An arginine on a helix is the landmark of this site on the RNase H type-1 domain of the Jembrana disease virus Gag-Pol polyprotein, and a nanobody rests its framework against it. Every structure and binding effect described here is computed, not measured.

Target sequence: IERYPTYYTDGGKKGSKAAAAYWREGKIRREVFPGTNQQAELKAVLMALQDGPAKMNIITDSRYAFEGMREEPETWGREGLWKEIGEELRRKEYVGVSWVPGHKGIGGNTEVDQEVQKALQ

Starting nanobody: EVQLVESGGGLVQAGGSLRLSCAASGFTVSSYEMYWYRQAPGKQRVVVASIDRGNVPFYSNSVKGRFTISRDNAKNTVYLQMNSLKPEDTAVYYCARNLRPGAVRSLHWGQGTQVTVSS

Modelled complex:
């Protein structure tokens, strides 16, 4: 993974309420919406792509987002959050994506997880 | 060795047309999503158009209806037909291909070709 700006993303769900967030060096963006856990994870990635520079990295604890982003964009369909992610990737020169286990004390993942949990309260 | 060589840029009056070419070597253009980006002075490179492996094009809102991306697999070449050119289209135009290993997105660029649109 290149040494570009790195965004930690996380999403979660409680009842019908979903929350998505990213964290980078103290900067946070967070959104709450009715949705699924998978939609929250993708929304978090989308927000990082929207706000991040042309060359960036994303660290996620979502296997769904991690594996899906490694697929060719043609396989993502033409609606929903995957379509929006594909549109944002066209603005990028470099995007690295890495997976980390959640709830294992990994710094930025811990920070973004806390923001998601606060939003779901 | 992957190479992309853009050509066809130049000076043109507003309302005019140009066709850019991107000659590729070291890979087959039909096997990859191919892109045109442009960079205006003092600005970041931005996507203009792309064409995927299934020949489905994408255009940015600023060029939709005026530009057409295509490729000729026999010549291993990608084209950008630019009609109804505006001074705002002035930029260096780059052909690009995504390098897949290790990153979700990692673009490999050509050297670029200058397009200048005079009013």
């Amino acid at each position: 993974i290149e040494r570009y700006p790195t965004y930690y993303t996380d999403g979660g769900k409680k009842g019908s309420k979903a929350a998505a967030a990213y964290w980078r060096e103290g900067k946070i963006r967070r959104e709450v919406f009715p949705g699924t856990n998978q939609q929250a994870e993708l929304k978090a990635v989308l927000m990082a792509l929207q706000d991040g520079p042309a060359k960036m990295n994303i660290i996620t604890d979502s296997r769904y987002a991690f594996e899906g982003m490694r697929e060719e964009p043609e396989t993502w369909g033409r609606e929903g959050l995957w379509k929006e992610i594909g549109e944002e990737l066209r603005r990028k020169e470099y995007v690295g994506v890495s997976w980390v286990p959640g709830h294992k004390g990994i710094g930025g993942n811990t920070e973004v997880d806390q923001e998601v949990q606060k939003a779901l309260q | 060795e992957v190479q992309l060589v853009e050509s066809g840029g130049g000076l043109v009056q507003a309302g005019g047309s140009l066709r850019l070419s991107c000659a590729a070597s070291g890979f087959t253009v039909s096997s990859y999503e191919m892109y045109w980006y442009r960079q205006a002075p003092g600005k970041q490179r931005v996507v203009v158009a792309s064409i995927d492996r299934g020949n489905v094009p994408f255009y940015s809102n600023s060029v939709k209806g005026r530009f057409t991306i295509s490729r000729d697999n026999a010549k291993n070449t990608v084209y950008l037909q630019m009609n109804s050119l505006k001074p705002e289209d002035t930029a260096v135009y780059y052909c690009a291909r995504n390098l897949r290993p290790g990153a979700v997105r990692s673009l490999h660029w050509g050297q670029g070709t200058q397009v200048t649109v005079s009013s």

Numbering runs sequentially along each chain, with no antibody scheme, and residues are the binder's unless marked as the target's. The landmark, target R90, meets Y37, V47 and F58. CDR3 pairs with the target's backbone, V104 and R105 with target V95 and L107 with target E93. Target E72 and E74 form an acidic patch, faced by R53 and R100 and also by E33 and D52. Each mutant is built from and compared with the reference, the best design so far.

Following S50D and F58E in CDR2 and R105K in CDR3, how does predicted binding compare with the reference?

Prediction: It is comparable, so the reference stays. Both new acids form salt bridges with target R90, and K105 keeps the backbone pairing with target V95. Meanwhile R45 loses its salt bridge to target E93, which may offset the gains.

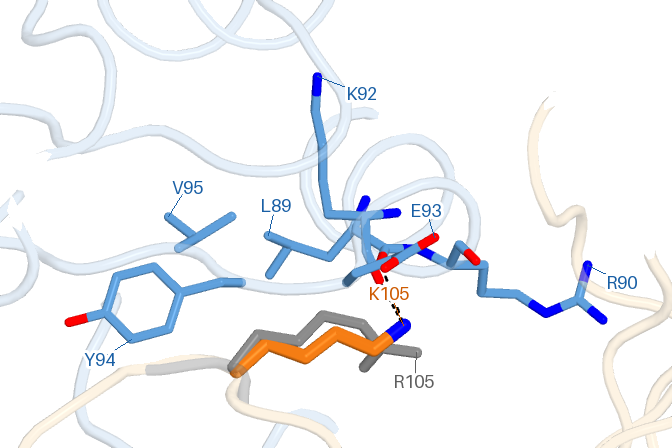
R105K is shown near target L89, R90, K92 and V95, with the old side chain gray, the new one orange and the target's residues blue. These views use one predicted model apiece and draw its polar contacts as dashes; the text counts only contacts that most of the models share.

Claim: the CDR3 mutant with V104I and R105K is predicted to bind better than the reference. Agree or disagree?

Prediction: Disagree; it is about equal and is not kept. The larger isoleucine adds target R70, L89 and V95 to the packing against target M69 and V97, while K105 stops packing against target L89. Together these conservative swaps appear merely tolerated.

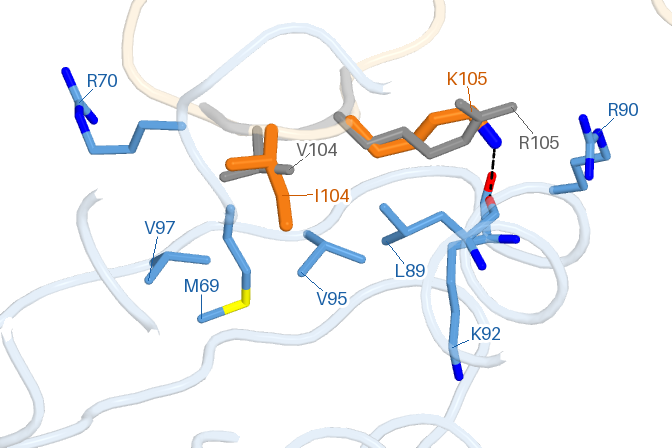
V104I and R105K are shown with target M69, R70, L89, K92, V95 and V97.

Assume D52T and G54R are introduced in CDR2, along with R105K. Is binding predicted to drop?

Prediction: No, it rises, and this mutant becomes the reference. D52 puts negative charge beside target E74, whereas T52 hydrogen-bonds to that glutamate and touches target P73. R54 adds a salt bridge to target E74 where glycine has no steady contact. Trading repulsion for attraction is the likely cause, especially as both earlier R105K mutants are level, but no mutation is isolated.

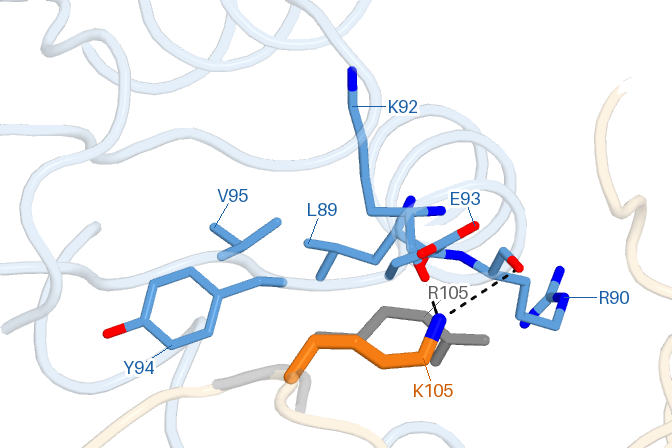
R105K is shown with target L89, R90, K92, Y94 and V95.

Judge the mutant with E33I in CDR1, F58D in CDR2 and G102D in CDR3: does modelled binding drop?

Prediction: Yes, slightly, and the reference stands. I33 touches target E72, D58 bridges to target R90, and D102 to target R70. However, the ring's packing against target P73 and R90 goes, as does the backbone bond from V104 to target V95. The new salt bridges apparently fall short of repaying these losses.

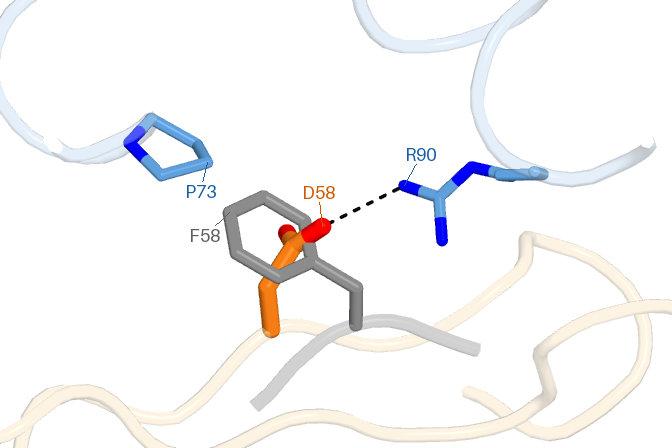
F58D is shown with target P73 and R90.

Would S31T in CDR1 with A103G in CDR3 be expected to bind less well than the reference?

Prediction: No, it would bind better, and both mutations carry forward. Position 31 has no steady target contact either way. G103 gives up alanine's contact with target Y94 and bonds backbone to backbone with target E71, while T52 loses its hydrogen bond to target E74. Glycine's flexibility may let the loop settle, though S31T could also contribute.

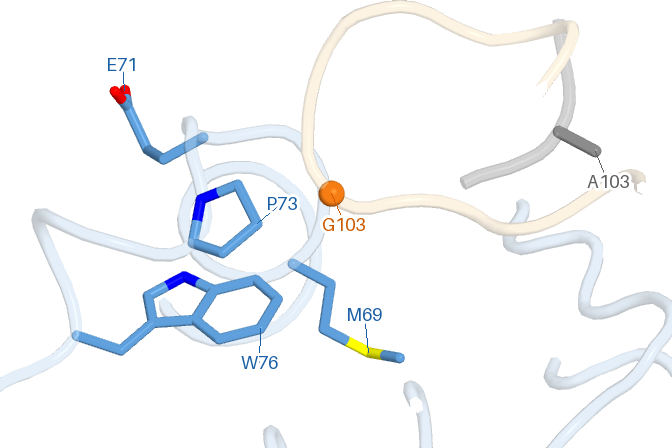
A103G is shown near target M69, E71, P73 and W76, with the old binder laid onto the new pose.

Is predicted binding lower or higher after R54K in CDR2 and R100M in CDR3?

Prediction: Neither; it is essentially the same, and the reference stays. K54 rests against target E74, which R54 now only grazes. M100 loses arginine's hydrogen bond to target Y94 and finds no steady partner, suggesting that this bond is dispensable.

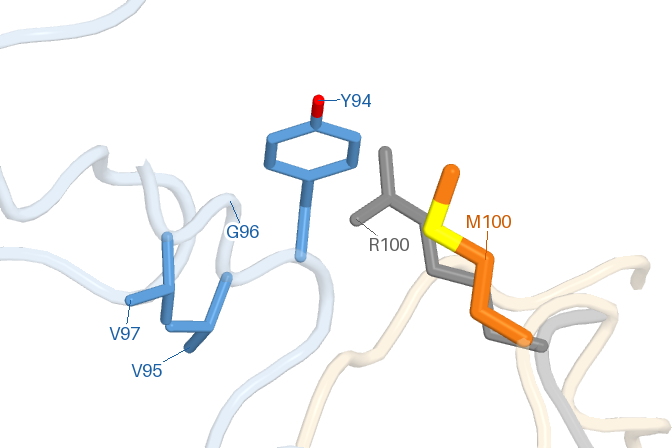
R100M is shown with target Y94, V95, G96 and V97.

Following F58K in CDR2 and L107N in CDR3, how does modelled binding compare with the reference?

Prediction: It is far worse, and the mutant is discarded. In the reference, F58 lies against target R90, and L107 both packs and pairs backbones with target E93. The mutant cannot be placed reliably, so its contacts are unknown. Lysine might repel target R90, and asparagine lacks leucine's nonpolar surface.

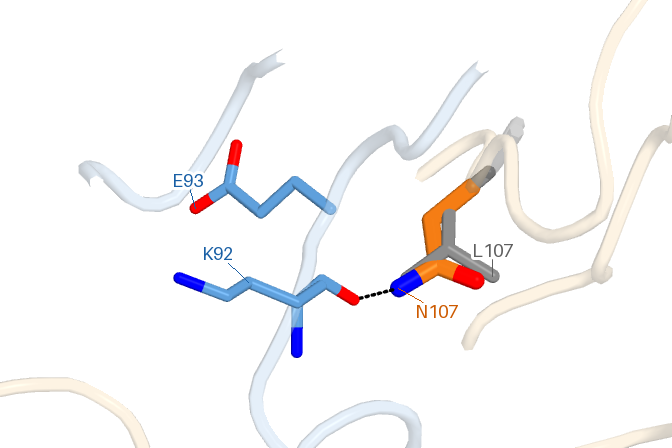
L107N is shown with target K92 and E93.

Claim: E33M in CDR1 with R100Y and P101H in CDR3 improves predicted binding. Agree or disagree?

Prediction: Disagree; it binds worse and is not kept. M33 reaches target E74 and T75, Y100 hydrogen-bonds to target E72, and H101 only brushes target Y94. The binder shifts, taking Y35 off target R90 and V47 off target R91, which may cost more than the new contacts supply.

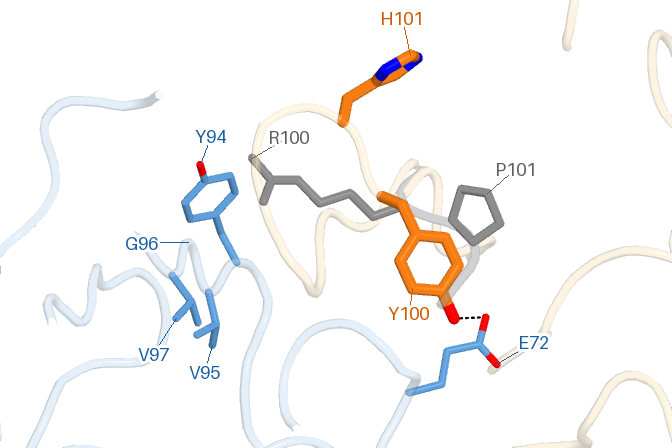
R100Y and P101H are shown with target E72, Y94, V95 and V97.

Assume E33Q and P101R are introduced. Is binding predicted to drop?

Prediction: Yes, it drops, so the reference stands. Q33 lies against target E74, while R101 hardly reaches target Y94. Again the binder shifts, and Y35 and V47 leave target R90 and R91. Removing an acid near the acidic patch evidently does not guarantee a gain.

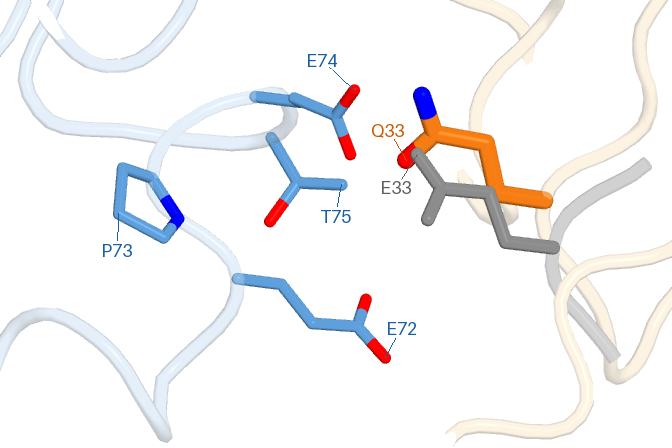
E33Q is shown with target E72, P73, E74 and T75.

Judge the V104W mutant in CDR3: does computed binding drop?

Prediction: Yes, it drops, and valine stays. Tryptophan reaches target F66 and V97, but valine's backbone bond to target M69 is lost, along with that of L107 to target E93 and the packing of Y35 against target R90. The bulky ring probably disturbs the seating of CDR3.

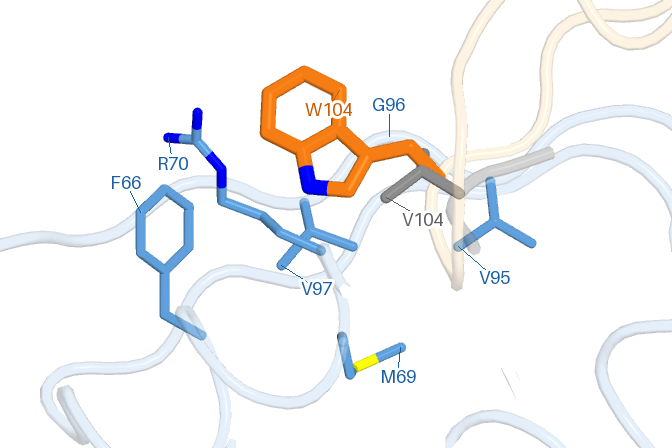
V104W is shown with target F66, M69, R70 and V97.

Would the mutant with R54K, P101R and V104I be expected to bind less well than the reference?

Prediction: No, about as well, and nothing carries forward. K54 touches target E74, R101 forms a salt bridge with target E72, and I104 lies against target R70 and V97. Like charges also draw close, E33 to target E72 and R100 to target R70, perhaps cancelling the benefit.

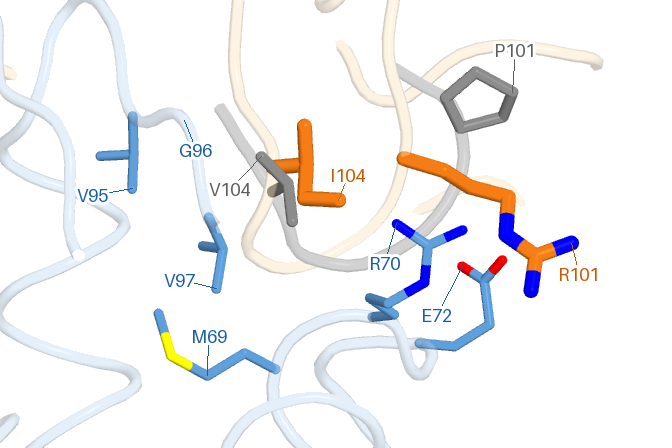
V104I and P101R are shown with target M69, R70, E72 and V97.

Is predicted binding lower or higher after G103Y in CDR3?

Prediction: Neither; it is essentially unchanged, and glycine stays. Tyrosine trades the backbone bond with target E71 for packing against target Y94, and R100 gains contacts with target M69 and P73. Flexibility therefore seems not to be a requirement here, since a large ring serves about equally.

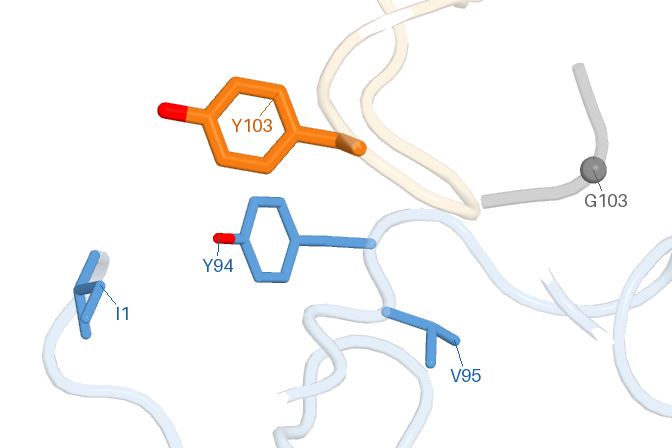
G103Y is shown near target I1, Y94 and V95, with the old binder laid onto the new pose.

Following L107K in CDR3, how does modelled binding compare with the reference?

Prediction: It is far worse, and leucine stays. No dependable bound arrangement emerges, although lysine might seem a natural partner for target E93. Leucine's packing and backbone pairing with that residue probably matter more than an opposite charge. This also hints that L107N contributes to the earlier loss.

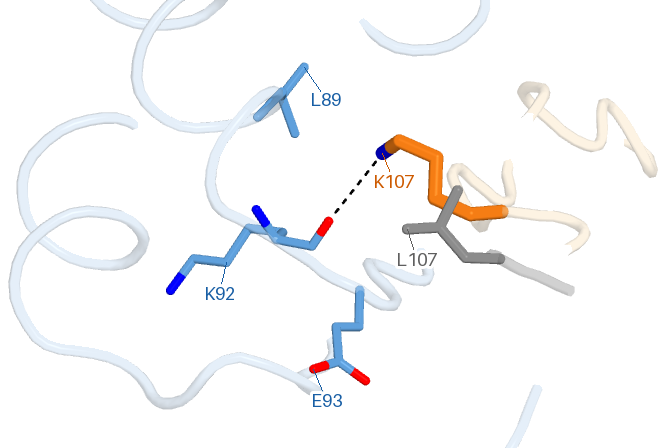
L107K is shown with target L89, K92 and E93.

Claim: T52D in CDR2 with V104I in CDR3 is predicted to outdo the reference. Agree or disagree?

Prediction: Disagree; it binds far worse and is dropped. D52 returns negative charge to the side of target E74, and several contacts with target R90 and R91 go. I104 packs broadly, against target M69, R70, L89 and V95. Since V104I appears in two level mutants, the aspartate is the likelier cause.

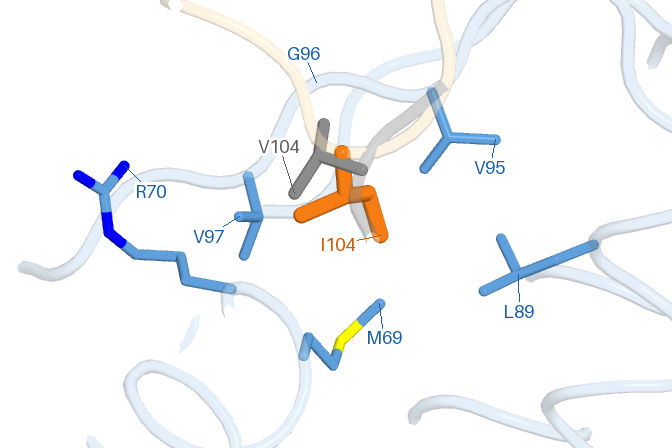
V104I is shown with target M69, R70, L89 and V95.

Assume V56T is introduced in CDR2. Is binding predicted to drop?

Prediction: No, it rises, and this mutant becomes the reference. Valine only grazes target E74. Threonine has a similar shape but carries a hydroxyl, and it both packs against and hydrogen-bonds to that glutamate. T52 regains its own bond there, so two neutral donors meeting one acid plausibly explain the gain.

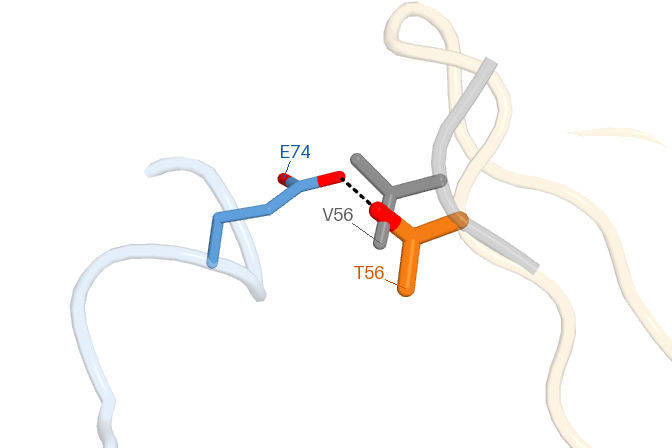
V56T is shown with target E74.

Judge the mutant with E33Q in CDR1 and R54I in CDR2: does computed binding drop?

Prediction: Yes, steeply, and the reference stands. R54 lies against target E72 and E74 in the reference, while E33 just brushes target P73. The mutant has no trustworthy placement, so no new contacts explain the loss. A hydrophobe replacing a cation beside two acids is a plausible cause, but E33Q also appears in another weaker mutant.

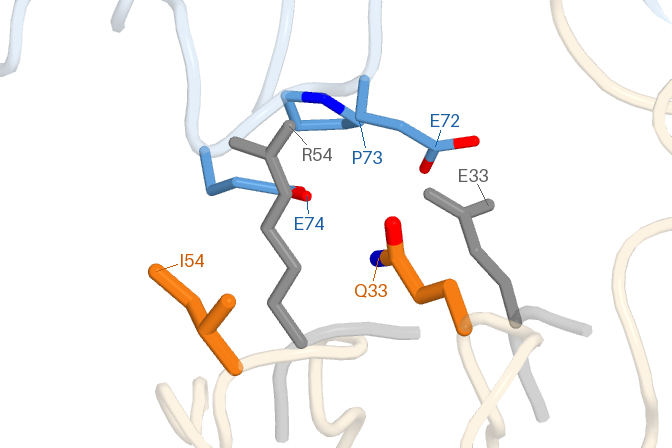
R54I and E33Q are shown with target E72, P73 and E74.

The best design carries S31T, D52T, G54R, V56T, A103G and R105K. It is predicted to bind far better than the start, with a confidently modelled interface.

Final nanobody: EVQLVESGGGLVQAGGSLRLSCAASGFTVSTYEMYWYRQAPGKQRVVVASITRRNTPFYSNSVKGRFTISRDNAKNTVYLQMNSLKPEDTAVYYCARNLRPGGVKSLHWGQGTQVTVSS

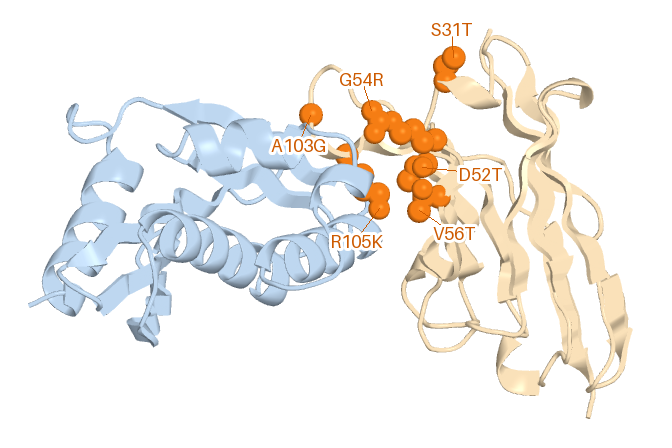
The whole final complex is shown with the target pale blue, the binder pale orange and the side chains that differ from the start as orange spheres.

The predictions favor a binder that holds three parts of this target. At target E72 and E74, they favor small hydroxyl donors at 52 and 56 and positive side chains at 53 and 54, with lysine apparently acceptable at 54. Along target E93 to V97, they favor backbone pairing by CDR3, with valine or isoleucine at 104, lysine or arginine at 105, and leucine at 107. At target R90 and R91, they favor keeping Y35, Y37, V47 and F58, since mutants offering salt bridges there bring no net gain.

Positions 100 and 103 look more forgiving. The predictions argue against tryptophan at 104 and lysine at 107 and, from combined mutations only, against an acid at 52, a hydrophobe at 54, lysine at 58 and asparagine at 107. Every mutant replacing E33 also fares worse to some degree, although that change is never tested alone.